# Fitting a minibinder to a DUF4873 protein

How does a helical protein grip a surface where glycines leave backbone exposed among aromatic rings and acidic side chains? Backbone calls for hydrogen bonds, rings for nonpolar cover, and acids for water or a countercharge. That is the problem at this site on a DUF4873 domain-containing protein from Mycobacteriaceae.

Target sequence: MTAHDDGVYAGPASLVVDDQRHPVRIRLTGHLNAFDGHYHWQGTVHDAPAEVKAGRAVVLCIGDRDAPARLLEHTAAGDLMISGTGCPPFWP

Starting 94-residue minibinder: SREFREALRIAETSTDPRELERAAIVAGRLVAANERPSSRDWEAVQRVIAALARLYRVAGVPRRYVRRAIRLLYENAGGPEFAPLLRSALRNVD

Modelled complex:
Amino acid sequence: MTAHDDGVYAGPASLVVDDQRHPVRIRLTGHLNAFDGHYHWQGTVHDAPAEVKAGRAVVLCIGDRDAPARLLEHTAAGDLMISGTGCPPFWP
Amino acid sequence: SREFREALRIAETSTDPRELERAAIVAGRLVAANERPSSRDWEAVQRVIAALARLYRVAGVPRRYVRRAIRLLYENAGGPEFAPLLRSALRNVD
Repeated sequence: MTAHDDGVYAGPASLVVDDQRHPVRIRLTGHLNAFDGHYHWQGTVHDAPAEVKAGRAVVLCIGDRDAPARLLEHTAAGDLMISGTGCPPFWP
Repeated sequence: SREFREALRIAETSTDPRELERAAIVAGRLVAANERPSSRDWEAVQRVIAALARLYRVAGVPRRYVRRAIRLLYENAGGPEFAPLLRSALRNVD
């Protein structure tokens, strides 16, 4: 991964699910959707424990920022997909 | 504010390049932060950028004028934190 990738974050994060904080690693990208006018960000969660399930609404925390997100399906490689809309938790 | 709403309205409807430039400058100045921009500031810039980009797609405003307005908004908002919005918006108006 090059250091200068558009809207990319790769590194440590936490997921808050049912008031429990789960440290994870995450890789995110984002884009401004031309049709709905909102910034969308999405990516994959690595090292999530088994009790963190697809389909759940979560809070994604990176540093001192957080944002609402939703866990989606697993990828073919077994990582959980995640998405959110609006101000992401990974901008400076 | 009333001034921000007017700038946004122009960005949503105008096909006049000079109106678009003025609206972008005004909107940028209104969200300019002395320090770190808030998520409200991010969302305000997002709304104007999205409106400008939509004019290219829907109203046929020439690419160069839409791109210039987007750059003026970014320059006047004054926060490098808006760079992801700028880059994505310019890709949408390529």

The binder's helices 3 and 5 face the target's strands and loops. Every structure and change in binding here is computed, not measured. Each candidate is made from, and compared with, the best design so far. Residues belong to the binder unless identified as the target's.

## 1. A50L and R87P

A50 in helix 3 rests against target G37, and R87 in helix 5 forms a salt bridge with target D6. Do A50L and R87P push affinity up or down?

Prediction: Far down.

No reliable complex emerges. Leucine may crowd the strand, while proline removes a charge and may distort its helix.

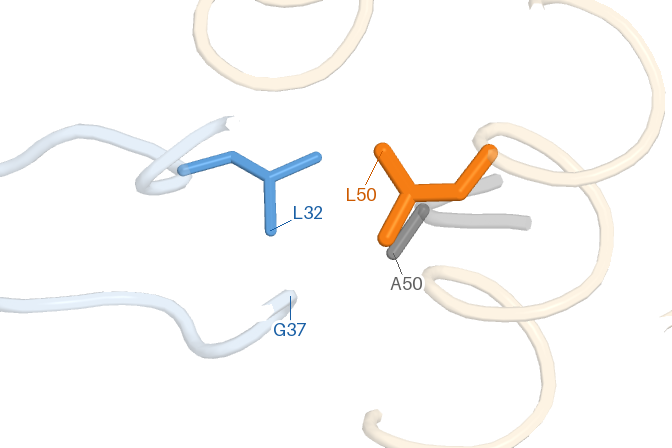
A50L near target L32 and G37, overlaid on the earlier pose, with the old side chain gray, the new orange and target residues blue. These views use one predicted model apiece and draw its polar contacts as dashes; the text follows the consensus of the predictions, so the two can differ.

## 2. R36E and R91L

Loop residue R36 has no lasting target contact, while R91 in helix 5 pairs with target D6. Is R36E with R91L an improvement?

Prediction: No, a large step backward.

The binder's placement becomes uncertain. Losing two positive charges may be costly against this acidic target.

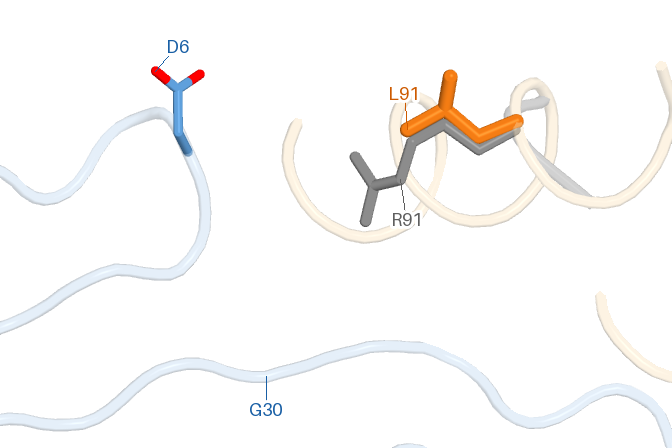
R91L near target D6 and G30.

## 3. R36P and L85M

R36 lacks a steady partner, and L85 in helix 5 lies against target Y39. Are R36P and L85M deleterious to binding?

Prediction: Yes, severely.

No dependable pose is found. Proline may misdirect the loop, or methionine may fit the ring less well.

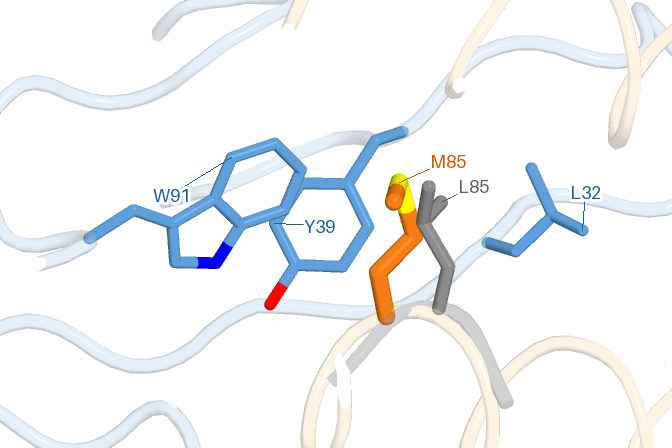
L85M near target L32, Y39 and W91.

## 4. E43T

E43 in helix 3 only grazes target C87. Does E43T raise or lower affinity?

Prediction: It lowers it sharply.

The model cannot place the binder reliably, which so slight a contact does not explain.

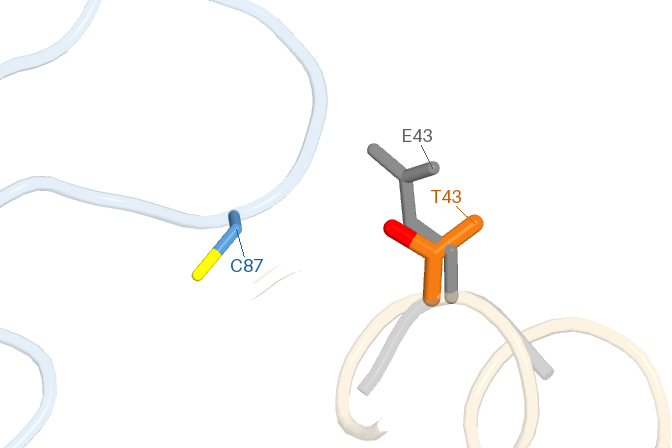
E43T near target C87.

## 5. W42F

W42 in helix 3 sits among target Y39, C87, P88 and W91. Does W42F improve on the best design so far?

Prediction: Yes, an improvement.

Phenylalanine keeps those partners and adds target G86. Elsewhere, R36 gains a hydrogen bond to the backbone of target P92, and the backbones of P37 and E81 bond to target R65 and W91, respectively. The smaller ring probably seats more comfortably. W42F carries forward.

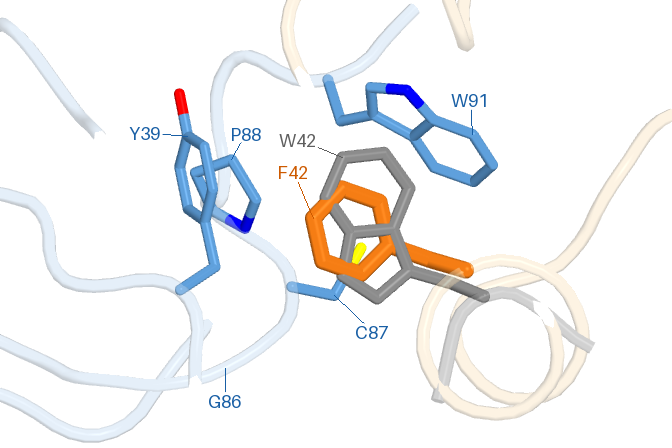
W42F among target Y39, G86, C87, P88 and W91.

## 6. R57L and E81M

R57 in helix 3 hydrogen-bonds to the backbone of target A34. E81 in helix 5 touches target W91 and P92, its backbone bonding to the former. Are R57L and E81M bad news for binding?

Prediction: No, good news.

L57 meets target F35, and M81 lies against target W91. The pose shifts: R54 now bonds to the backbone of target A34, while R36 loses contacts with target D64, R65 and P92. Nonpolar side chains plausibly suit both rings, though neither substitution is tested alone. Both are kept.

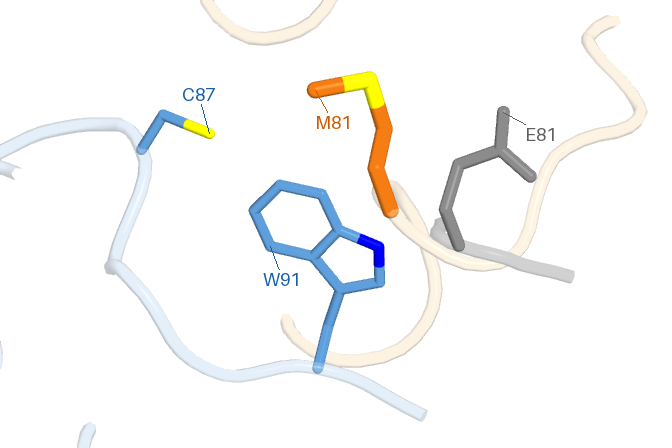
E81M near target C87 and W91, with the old binder overlaid on the new pose.

## 7. P80F and L85M

In helix 5, P80 touches target W91 and L85 touches target Y39. Which way do P80F and L85M move affinity?

Prediction: Steeply down.

F80 has no steady contact, and P84 leaves target Y39, although M85 keeps that ring and adds target L32. Lost packing between prolines and aromatic rings may outweigh the gains.

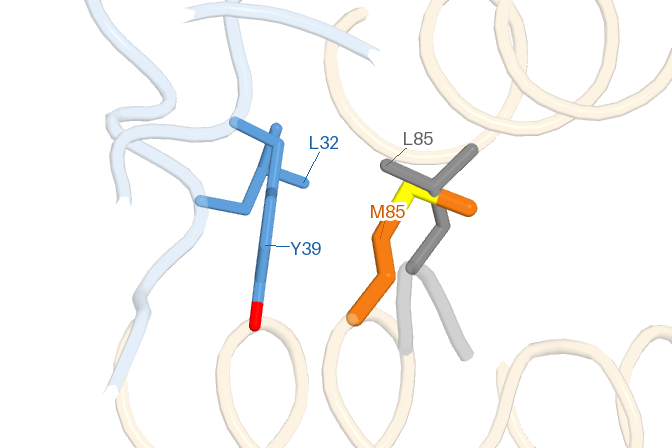
L85M near target L32 and Y39.

## 8. S39R and F42W

S39 in helix 3 brushes target C87, while F42 nestles against target Y39, G86, C87 and P88. Do S39R and F42W make a better candidate?

Prediction: No, a step backward.

R39 hydrogen-bonds to the backbones of target D66 and C87, and W42 keeps phenylalanine's partners. These contacts do not explain the decline, but candidate 5 suggests that tryptophan fits less well.

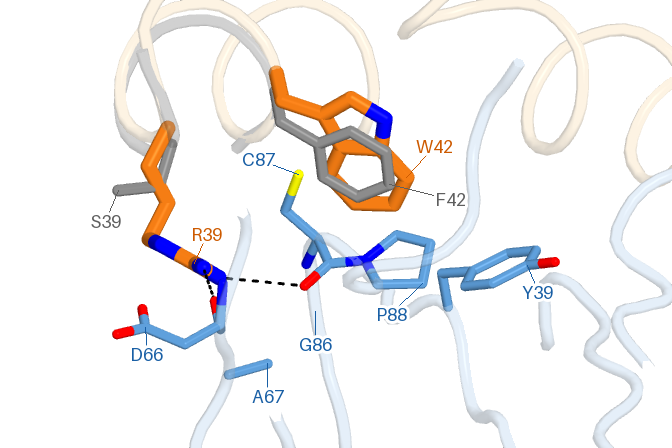
F42W and S39R near target Y39, D66, A67, G86, C87 and P88.

## 9. F42W, L85A and R87M

F42 and L85 both touch target Y39, and R87 now only skims target D6. Do F42W, L85A and R87M harm binding?

Prediction: Yes, greatly.

No convincing complex forms. Enlarging one side chain and shrinking another may spoil the fit around target Y39.

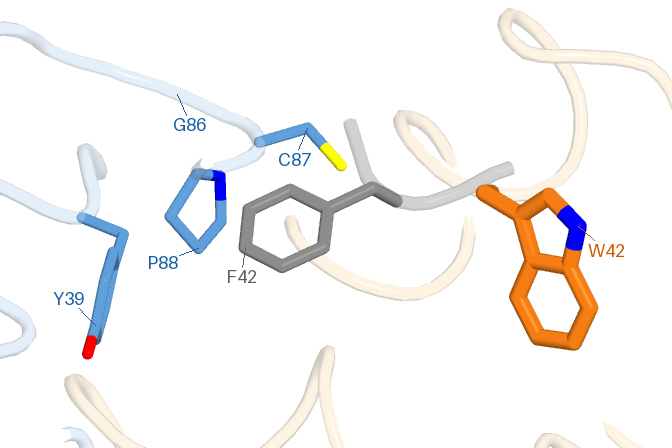
F42W overlaid on the earlier pose, near target Y39, G86, C87 and P88.

## 10. F42L

F42 spans target Y39 and the target loop from G86 to P88. Does F42L send affinity up or down?

Prediction: Far down.

The pose becomes unreliable. Leucine is nonpolar too, so the position probably needs a flat aromatic face.

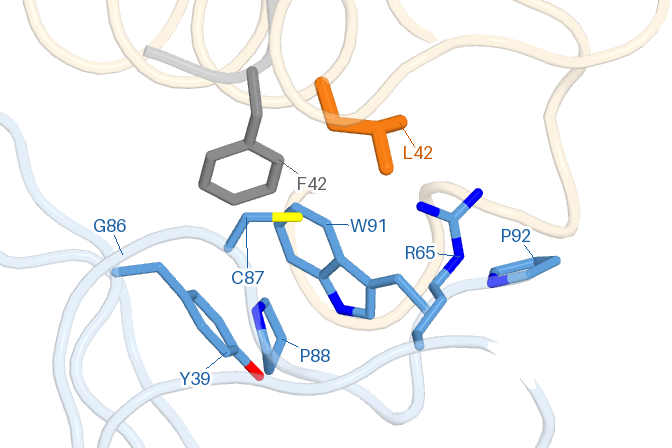
F42L near target Y39, R65, G86, C87, P88, W91 and P92.

## 11. S88V

S88 in helix 5 touches target H31 and L32, hydrogen-bonding to the latter's backbone. Is S88V an improvement?

Prediction: No, a major setback.

The binder finds no clear placement. Valine lacks a hydroxyl and adds a branch, probably sacrificing the bond and crowding the strand.

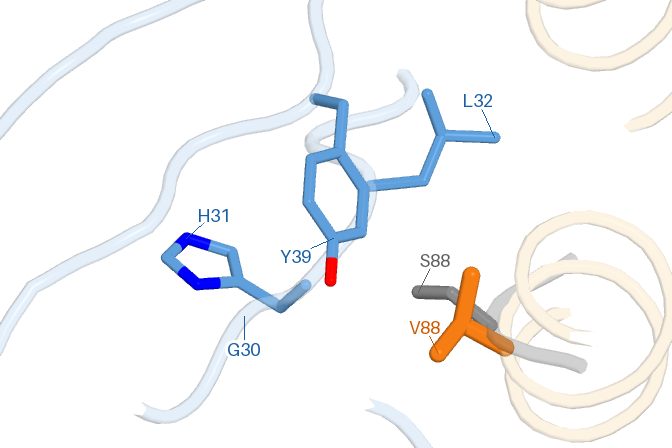
S88V near target G30, H31, L32 and Y39.

## 12. A89M

A89 in helix 5 makes glancing contact with target L32. Is A89M bad news for binding?

Prediction: Yes, very bad news.

No trustworthy pose results. There may be room here for little more than a methyl group.

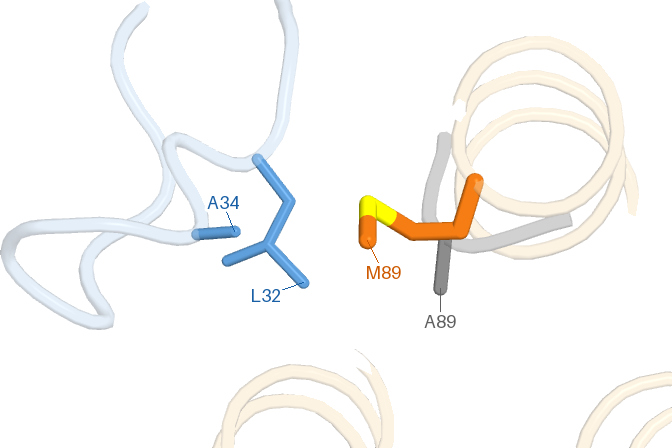
A89M near target L32 and A34.

## 13. E12Q, I49A and N92L

E12 in helix 1 has no steady target contact. I49 in helix 3 grazes target L32, whose backbone hydrogen-bonds with N92 in helix 5. Do E12Q, I49A and N92L push affinity up or down?

Prediction: Up.

Q12 stays unengaged and A49 still grazes. L92 and L85 now press against target L32, while A50 and S88 lose their packing there. Better nonpolar cover may repay the lost hydrogen bond, but no single substitution can take the credit. All three carry forward.

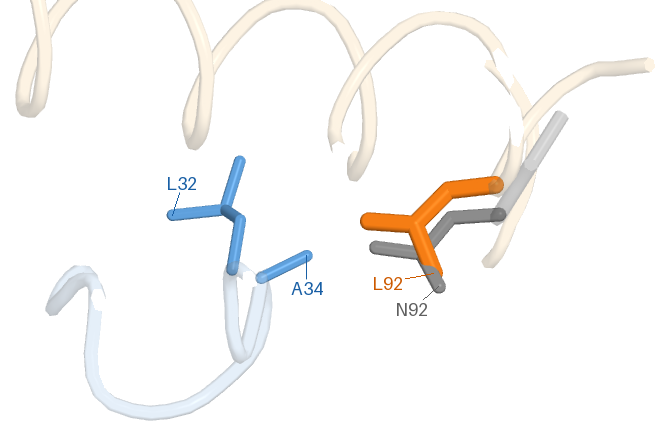
N92L near target L32 and A34.

## 14. A49R and L92Q

A49 lightly touches target L32, and L92 leans on it. Does A49R with L92Q improve on the best design so far?

Prediction: No, a long step backward.

The complex is no longer well defined. A bulky charge and a polar amide probably suit this nonpolar patch poorly.

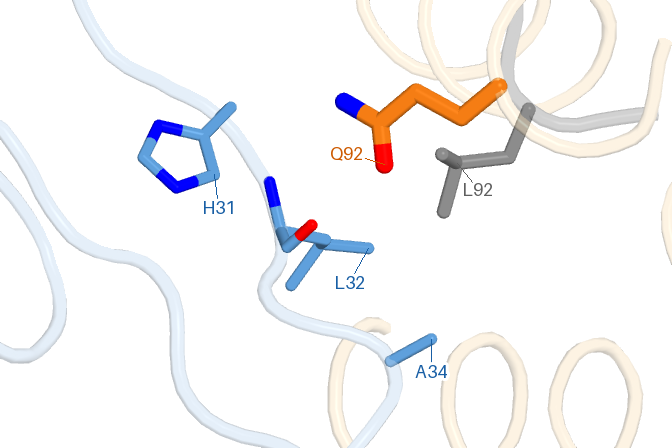
L92Q near target H31, L32 and A34.

## 15. A50M, V58F and R91H

In helix 3, A50 meets target G37 and V58 meets target F35. R91 skims target D5, D6 and G30. Are A50M, V58F and R91H deleterious?

Prediction: Yes, deleterious.

M50 adds target L32 and A34, F58 stays on target F35, and H91 has no steady partner. However, L57 loses target F35, and R54 loses its packing against target A34. The larger side chains may displace useful neighbors.

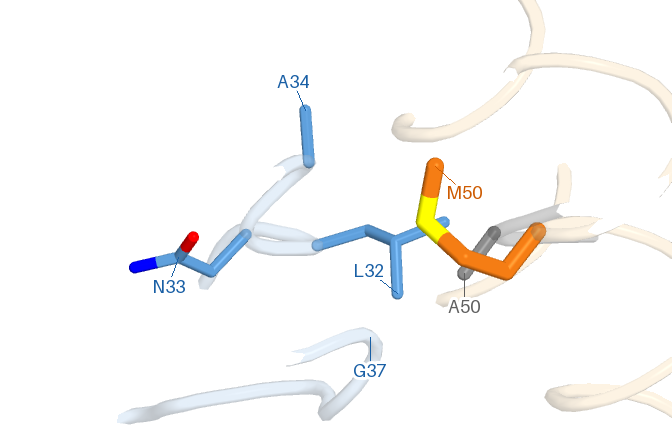
A50M near target L32, N33, A34 and G37.

## 16. A59G

A59 in helix 3 has no persistent target contact. Does A59G raise or lower affinity?

Prediction: Neither, it seems.

G59 also stays off the interface, where flexibility is apparently tolerated. The substitution is not kept.

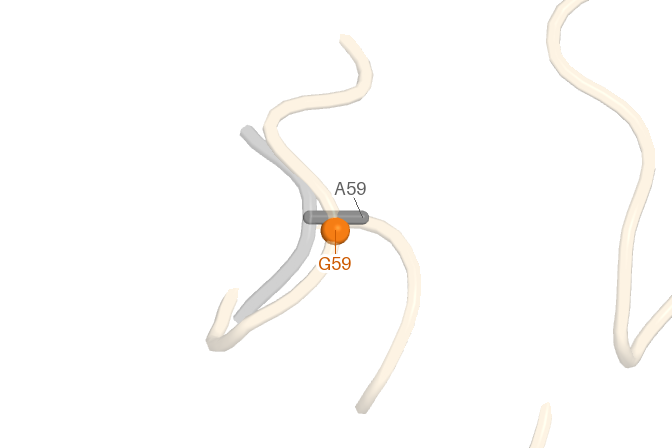
A59G, with no target residue close enough to draw.

## What does this target want?

Candidate 13 is the best overall, with predicted binding far better than the start's. It carries E12Q, W42F, I49A, R57L, E81M and N92L.

Final sequence: SREFREALRIAQTSTDPRELERAAIVAGRLVAANERPSSRDFEAVQRVAAALARLYLVAGVPRRYVRRAIRLLYENAGGPMFAPLLRSALRLVD

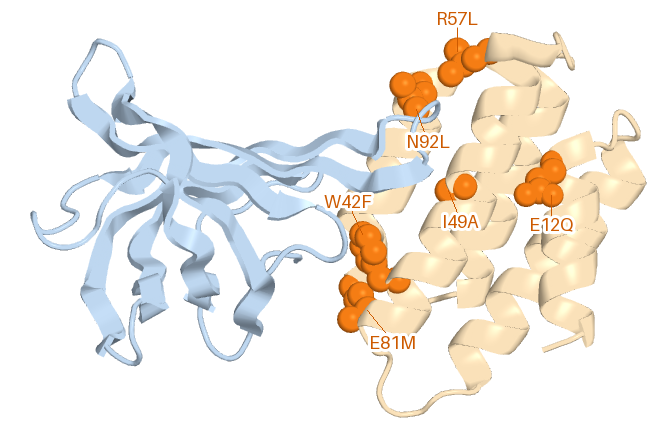
The final complex, with the target pale blue, the binder pale orange and side chains that differ from the start as orange spheres.

The predictions favor a compact aromatic ring at binder position 42, between target Y39 and the neighboring loop: phenylalanine beats tryptophan and far outdoes leucine. They also favor moderate nonpolar side chains, with L57 and V58 on target F35, P80, M81 and P84 on target W91, and L85 and L92 on target L32. Evidence for these comes from modelled contacts and grouped substitutions.

Exposed target backbone takes polar partners in the model: Q46, R54 and S88 bond to target Y39, A34 and L32, respectively. Of these, only S88 is tested, and it is strongly preferred to valine.

The predictions also favor keeping E43 and a small residue at 89, and probably at 50. Less certainly, they argue against proline at 87, replacing P80 or L85, and putting arginine at 49 with glutamine at 92.